# Designing an antibody Fv against a DUF3630 family protein

The target was a DUF3630 family protein from Gammaproteobacteria.

Target sequence: MTRSVTGRLKEDPKVIVERLVRLADKHDVEFEGDSEKGYAKGKGFHVEYLVVGESCTLTVTKKPLLIPWSLVESQLEKLFND

Starting Fv, numbered sequentially along each chain: VH: EVQLVESGGGLVQPGGSLRLSCAASGFDISDYKLHWVRQAPGKGLEWVAYIRTRSGKTYYADSVKGRFTISADTSKNTAYLQMNSLRAEDTAVYYCARMDLFISPTLSNEVYWGQGTLVTVSS VL: DIQMTQSPSSLSASVGDRVTITCRASQSIDDDLAWYQQKPGKAPKLLIYSASRLQSGVPSRFSGSRSGTDFTLTISSLQPEDFATYYCQQYETGGPWTFGQGTKVEIK

Modelled complex:
Amino acid sequence: MTRSVTGRLKEDPKVIVERLVRLADKHDVEFEGDSEKGYAKGKGFHVEYLVVGESCTLTVTKKPLLIPWSLVESQLEKLFND
Amino acid sequence: EVQLVESGGGLVQPGGSLRLSCAASGFDISDYKLHWVRQAPGKGLEWVAYIRTRSGKTYYADSVKGRFTISADTSKNTAYLQMNSLRAEDTAVYYCARMDLFISPTLSNEVYWGQGTLVTVSS
Amino acid sequence: DIQMTQSPSSLSASVGDRVTITCRASQSIDDDLAWYQQKPGKAPKLLIYSASRLQSGVPSRFSGSRSGTDFTLTISSLQPEDFATYYCQQYETGGPWTFGQGTKVEIK
């Protein structure tokens, strides 16, 4: 099961990527990618991102069983609001 | 244009050492993991090692663990494979590769291979 | 290390044949399995990733499937350009990667 969050970039795509890197570091998962696409994977999570123009889509393809989707989606949505 | 260029292969005696280099261009290696994969003459592919250059985390095949060390120098955009205590079975063409595979159908996979460098371990 | 047991090691087939190649993982690898085609003197070419997804530009006669730790590559109607060596590879995150030993597909 997969779920996606799409947000509009207000700034350089590197800003959202750095926020994703910090989130990955907080959860001790590995991050790979550049300002166009990449992923964070580990600890039961797999999140991919794709930047197209001024939009960034974050797709969660795996999450820990006990963590509800609403919490995951809320955490990802915050990456666009900072 | 993404390119990976291996160098440093050659003839070496058993028990010897050799350092391979993988010079990358067209991307920043600090953003990706880099792999070494080898293929002995007439044989199949064998994954050797990779480094996640952002974190410095490394992984090795059991066959090389303790003898080989993968590293990266981001200022030179280059990865290395230090090979110690070489054995005849390490004889192979060594490829540097970048292999980024995604699950989402809208993302393009990125798979790049160098041309390879030959290492021959023989008396 | 996770072992990938690939079979058969070689097979002979005619143009138009249905060809099936299998890999078994020694433990669960989820869908983190790729299939590659390699011709002599060339770098491997990605065919299938995530167990069953077709790489862009690869003909639809190639398909992949999974049942537990058993993975299958199928070529529905073999073409002259498909005579090559095929490898499976597991790429589960957080550990070493592993290739199967390869399957050589030869003309009958």

All structures and binding effects described here were predicted from computer models, not measured.

## CDR-L1 and the neighboring loops

In round 1, the light D30V mutation decreased predicted affinity. Light D30 had formed a salt bridge with target K62, whereas valine made no lasting contact with the target. Heavy R54 gained a contact with target V21, but this apparently did not make up for the lost charge pair. The starting design remained the template.

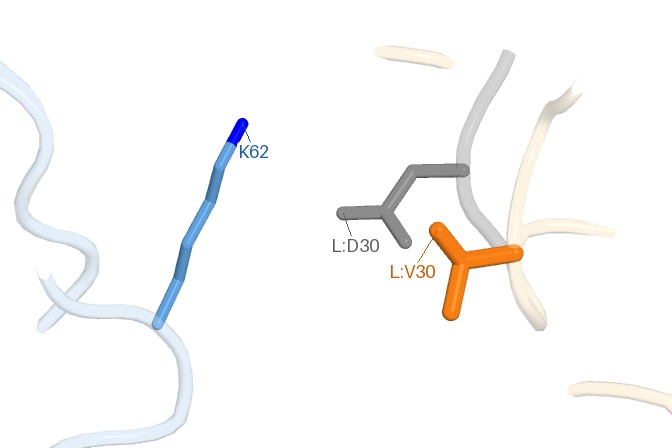
Light D30V is shown near target K62, with the old side chain in gray, the new one in orange and the target in blue. The close-ups each come from a single predicted structure, whose polar contacts are dashed; the text counts only contacts that most of the models share.

Round 2 introduced heavy M99F, which improved predicted binding and was carried forward in the template. Neither side chain at this CDR-H3 position stayed in contact with the target. Elsewhere, heavy Y32 settled against target E32 and G33, and heavy R54 against target V21, while heavy R52 left target E32 and heavy E110 lost its salt bridge to target K37. The ring may have acted indirectly by shaping the loops, but the contacts do not establish a cause.

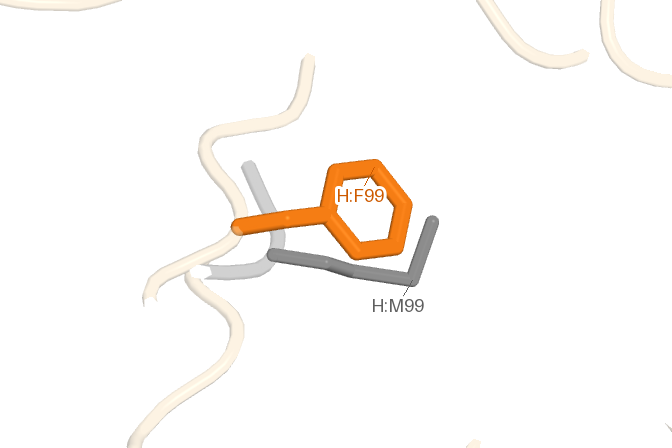
Heavy M99F is shown with no target residue close enough to be drawn.

Round 3 combined heavy R52F, light D30F and light T93V, giving a poorer predicted binder that was not kept. Heavy R52 had rested against target E30, while its replacement lay against target F31 and E32. Light F30 only grazed target K62, and light V93 retained the threonine's contacts with target E30 and K41. The salt bridges from light D30 to target K62 and from heavy K33 to target E32 both disappeared. Either loss could have mattered, and no single mutation can be blamed.

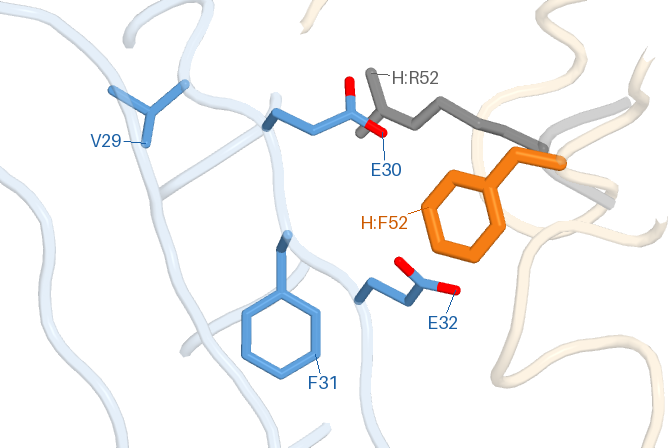
Heavy R52F is shown beside target V29, E30, F31 and E32.

The round 4 variant, light D30Y, was predicted to bind far worse than the template. Tyrosine gave up the salt bridge with target K62 and made only glancing contact in return. Heavy K33 again lost its salt bridge to target E32, and light T93 left target E30, suggesting that the disturbance spread beyond the mutated site.

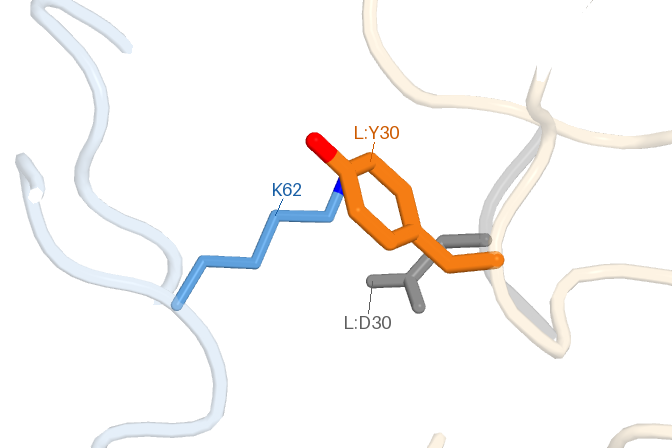
Light D30Y is shown near target K62, with the old binder laid onto the new pose.

## CDR-H3 and CDR-H2

In round 5, heavy L107E was computed to be unfavorable and was discarded. The leucine had lain against target K37 and L50. Glutamate kept only the contact with target L50 and formed no salt bridge with the lysine, while heavy K33 lost its backbone hydrogen bond to target E32. A charged group was probably a poor substitute for leucine beside a hydrophobic target side chain.

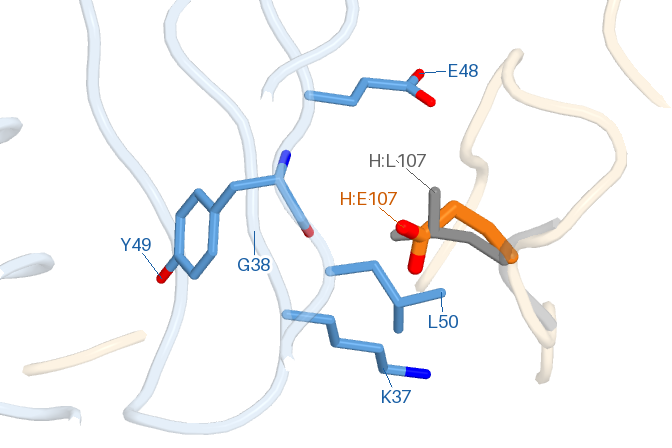
Heavy L107E is shown among target K37, G38, E48, Y49 and L50.

Predicted binding was essentially unchanged by heavy I103S in round 6, so the template kept its isoleucine. Serine no longer reached target H46, but it preserved the contact with target T61 and the backbone hydrogen bond to target E48. This position therefore seemed to depend little on side-chain bulk.

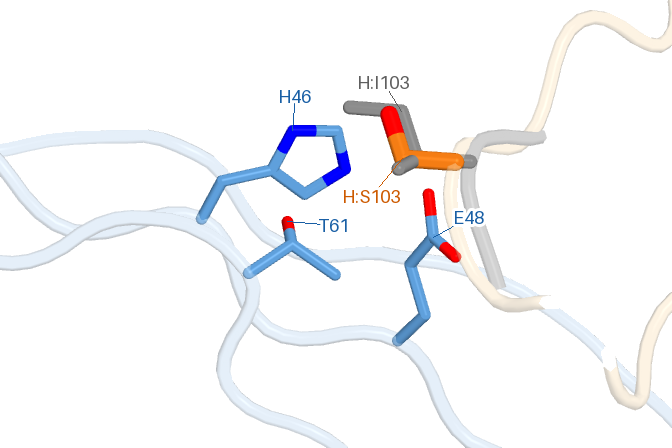
Heavy I103S is shown with target H46, E48 and T61.

Round 7 brought together heavy R52K, I103V and S108H, and predicted affinity increased. Heavy K52 formed a salt bridge with target E30, which the arginine had merely rested against. Heavy V103 let go of target H46 but retained target T61 and the backbone hydrogen bond to target E48. Heavy H108, like the serine before it, only brushed target K37. The new charge pair was a plausible contributor, but this round could not separate the effects. All three mutations entered the template.

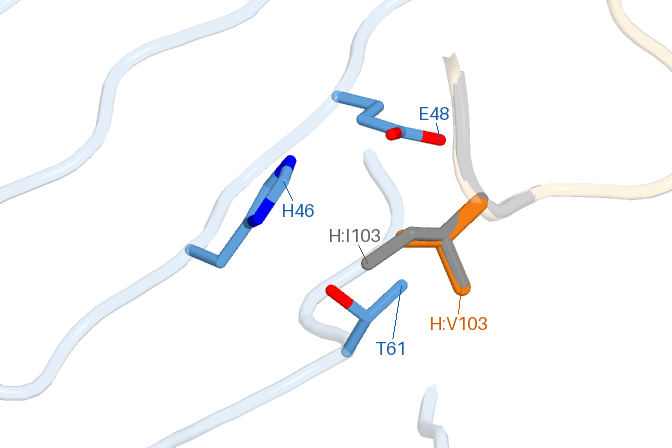
Heavy I103V is shown with target H46, E48 and T61.

## CDR-L1 and the target lysines

With light D30L, in round 8, predicted binding was reduced and the template stayed as it was. Leucine is close to aspartate in size but has no charge, and it scarcely reached target K62. This pointed to the missing salt bridge as the likely cost.

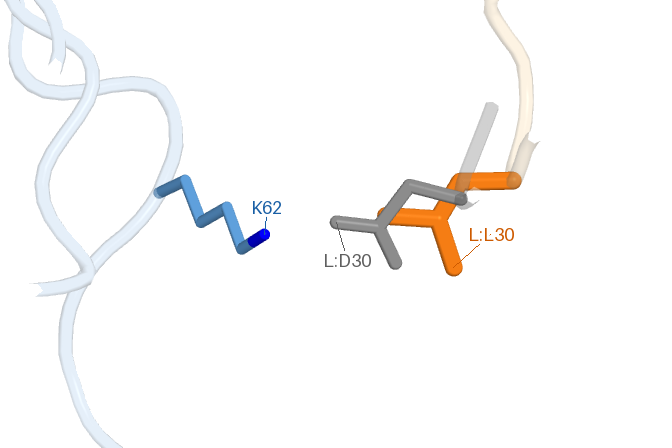
Light D30L is shown near target K62.

Round 9 tested light D32S, which made a poorer predicted binder and was set aside. Light D32 had formed a salt bridge with target K41, and the shorter, neutral serine found no persistent partner. Heavy S104 also lost its side-chain hydrogen bond to target E48. A small polar group was apparently no replacement for the carboxylate.

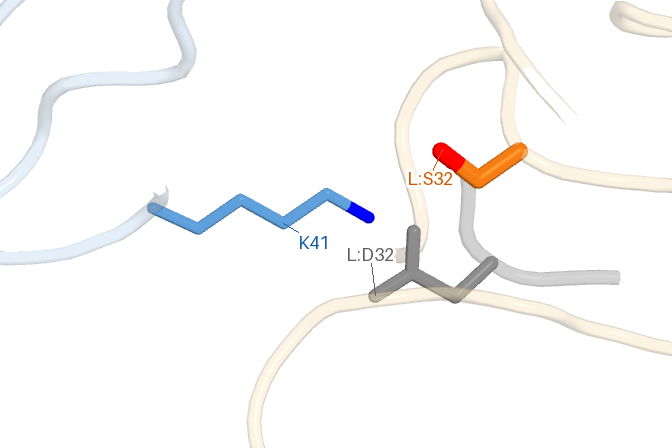
Light D32S is shown near target K41.

In round 10, light D32W likewise decreased predicted affinity and was not retained. Tryptophan exchanged the salt bridge with target K41 for contact with target H46. Light G94 gained a backbone hydrogen bond to target E30, while heavy K52 lost its salt bridge to that residue. Since a small and a large replacement had both fared worse, charge was the likeliest requirement at light position 32.

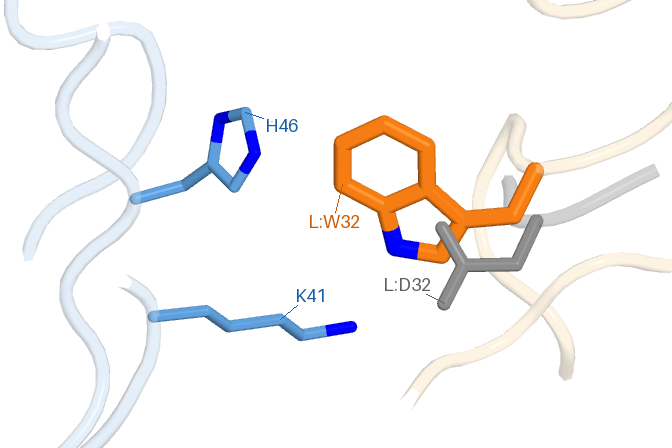
Light D32W is shown with target K41 and H46.

Light D30W, in round 11, was computed to be strongly unfavorable, leaving the template unaltered. The indole did lie against target K62, but it could not reproduce the salt bridge. Every single mutation at this position had removed the charge and lowered predicted affinity. Tyrosine and tryptophan cost the most, suggesting an added penalty for bulk.

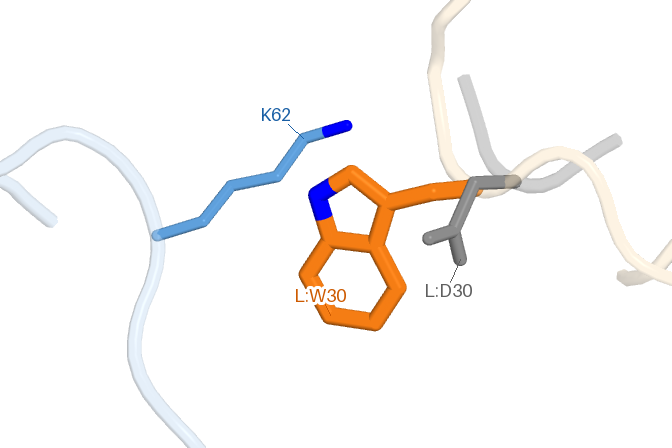
Light D30W is shown beside target K62.

## The loops along target E30 to K37

Round 12 restored the original arginine with heavy K52R, and predicted binding hardly changed. Arginine stayed against target E30 without the lysine's salt bridge, while light T93 regained contact with target K41. The lysine alone was thus unlikely to explain the gain in round 7, although it remained in the template.

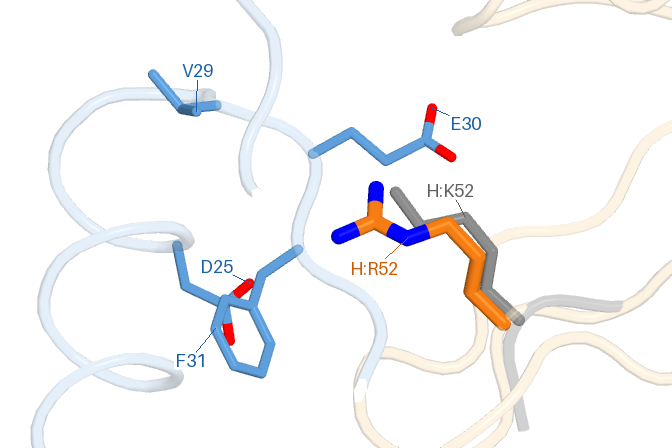
Heavy K52R is shown with target D25, V29, E30 and F31.

The round 13 combination of heavy D31E, heavy S104H and light T93D was predicted to bind far worse and was dropped. Heavy E31 kept the backbone hydrogen bond to target G33 but no longer nestled against it, and its charge remained close to target D34. Heavy H104 touched target T59 and kept the backbone hydrogen bond to target E48, but lost the one made by the serine hydroxyl. Light D93 made only faint contacts and put a negative charge near target E30, where threonine had rested. The lost hydrogen bond and charge repulsion were both plausible causes, though neither was isolated.

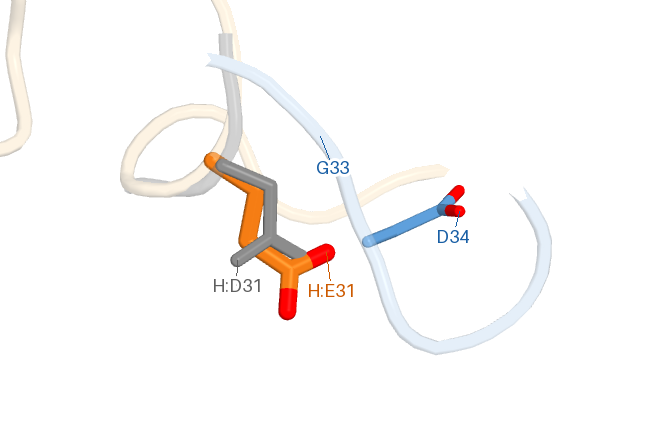
Heavy D31E is shown with target G33 and D34.

In round 14, heavy D100Y produced a better predicted binder, which became the template. Heavy D100 had formed a salt bridge with target K37. Tyrosine instead lay against target E32 and K37 and hydrogen-bonded to the backbone of target D34 and K37. The lysine also gained a salt bridge with heavy E110 and a backbone hydrogen bond with heavy H108. A neutral ring with a hydroxyl probably suited this acid-rich patch better than another carboxylate, particularly as the lysine still had a charged partner.

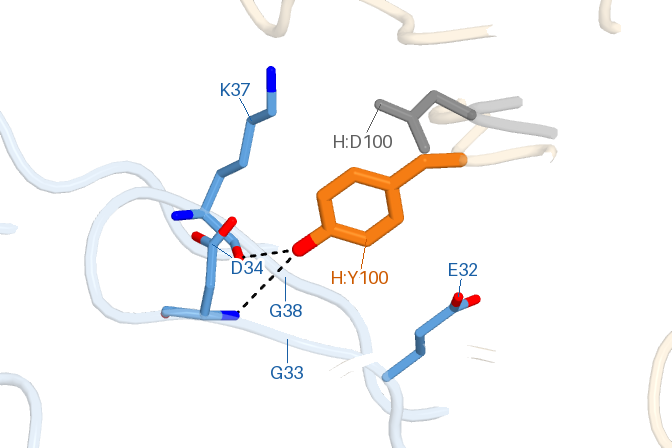
Heavy D100Y is shown among target E32, G33, D34, K37 and G38.

Round 15 combined heavy D31L, heavy R54G and light G94N, leaving predicted affinity about level, and none was adopted. Heavy L31 touched target D34 as the aspartate had. Heavy G54 gave up the arginine's salt bridge with target E18 and its contact with target V21. Light N94 made a backbone hydrogen bond to target E30, which glycine had only skimmed. Heavy K57 also paired with target D28 as heavy K52 lost its salt bridge to target E30, so gains and losses may have canceled.

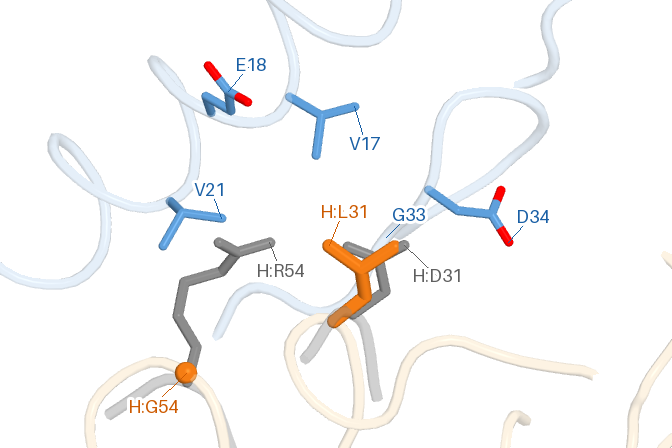
Heavy D31L and R54G are shown with target V17, E18, V21, G33 and D34.

In round 16, heavy H108S made no appreciable difference to predicted binding, and the template kept histidine. Both residues formed a backbone hydrogen bond with target K37, which probably explains why the side chain mattered so little.

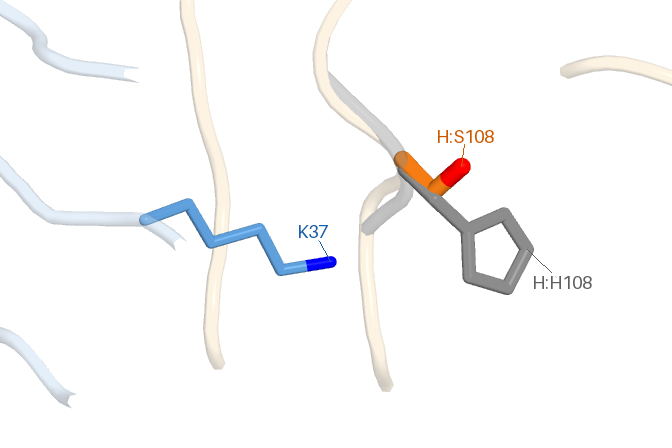
Heavy H108S is shown with target K37.

## The assembled interface

The best design was the template from round 14, carrying heavy R52K, M99F, D100Y, I103V and S108H with the original light chain. It was predicted to bind far better than the starting design, and its interface was modeled with confidence.

Final sequence: VH: EVQLVESGGGLVQPGGSLRLSCAASGFDISDYKLHWVRQAPGKGLEWVAYIKTRSGKTYYADSVKGRFTISADTSKNTAYLQMNSLRAEDTAVYYCARFYLFVSPTLHNEVYWGQGTLVTVSS VL: DIQMTQSPSSLSASVGDRVTITCRASQSIDDDLAWYQQKPGKAPKLLIYSASRLQSGVPSRFSGSRSGTDFTLTISSLQPEDFATYYCQQYETGGPWTFGQGTKVEIK

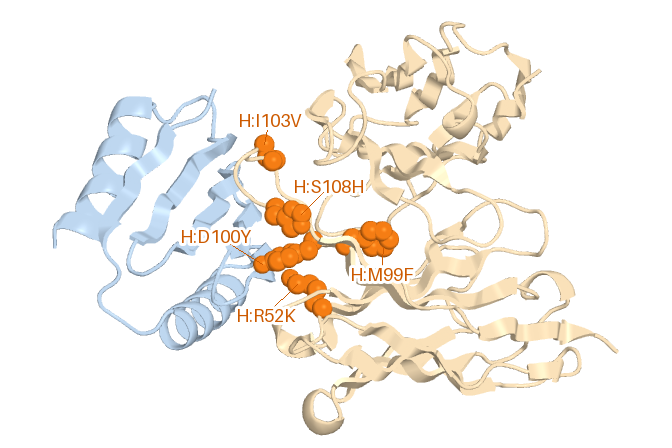
The whole final complex is shown with the target in pale blue, the binder in pale orange and side chains that differ from the start as orange spheres.

The predictions favored aspartates at light positions 30 and 32, paired with target K62 and K41. In CDR-H3, they favored tyrosine at heavy 100 against the stretch from target E32 to K37, leucine at heavy 107 beside target L50, and phenylalanine at heavy 99, despite its lack of direct contact. Heavy 52 accepted either lysine or arginine near target E30, while heavy 103 and 108, which hydrogen-bonded through their backbones, tolerated serine.

Heavy Y32, K33, F102, S104 and E110 also carried the modeled interface, contacting target E32, D34, K37, Y39 and E48 between them, though none was mutated alone. The predictions argued against neutral replacements for either light-chain aspartate, especially large aromatics at light 30, and against glutamate at heavy 107. Less certainly, they discouraged removing the hydroxyl of heavy S104 or placing an acid at light 93 beside target E30.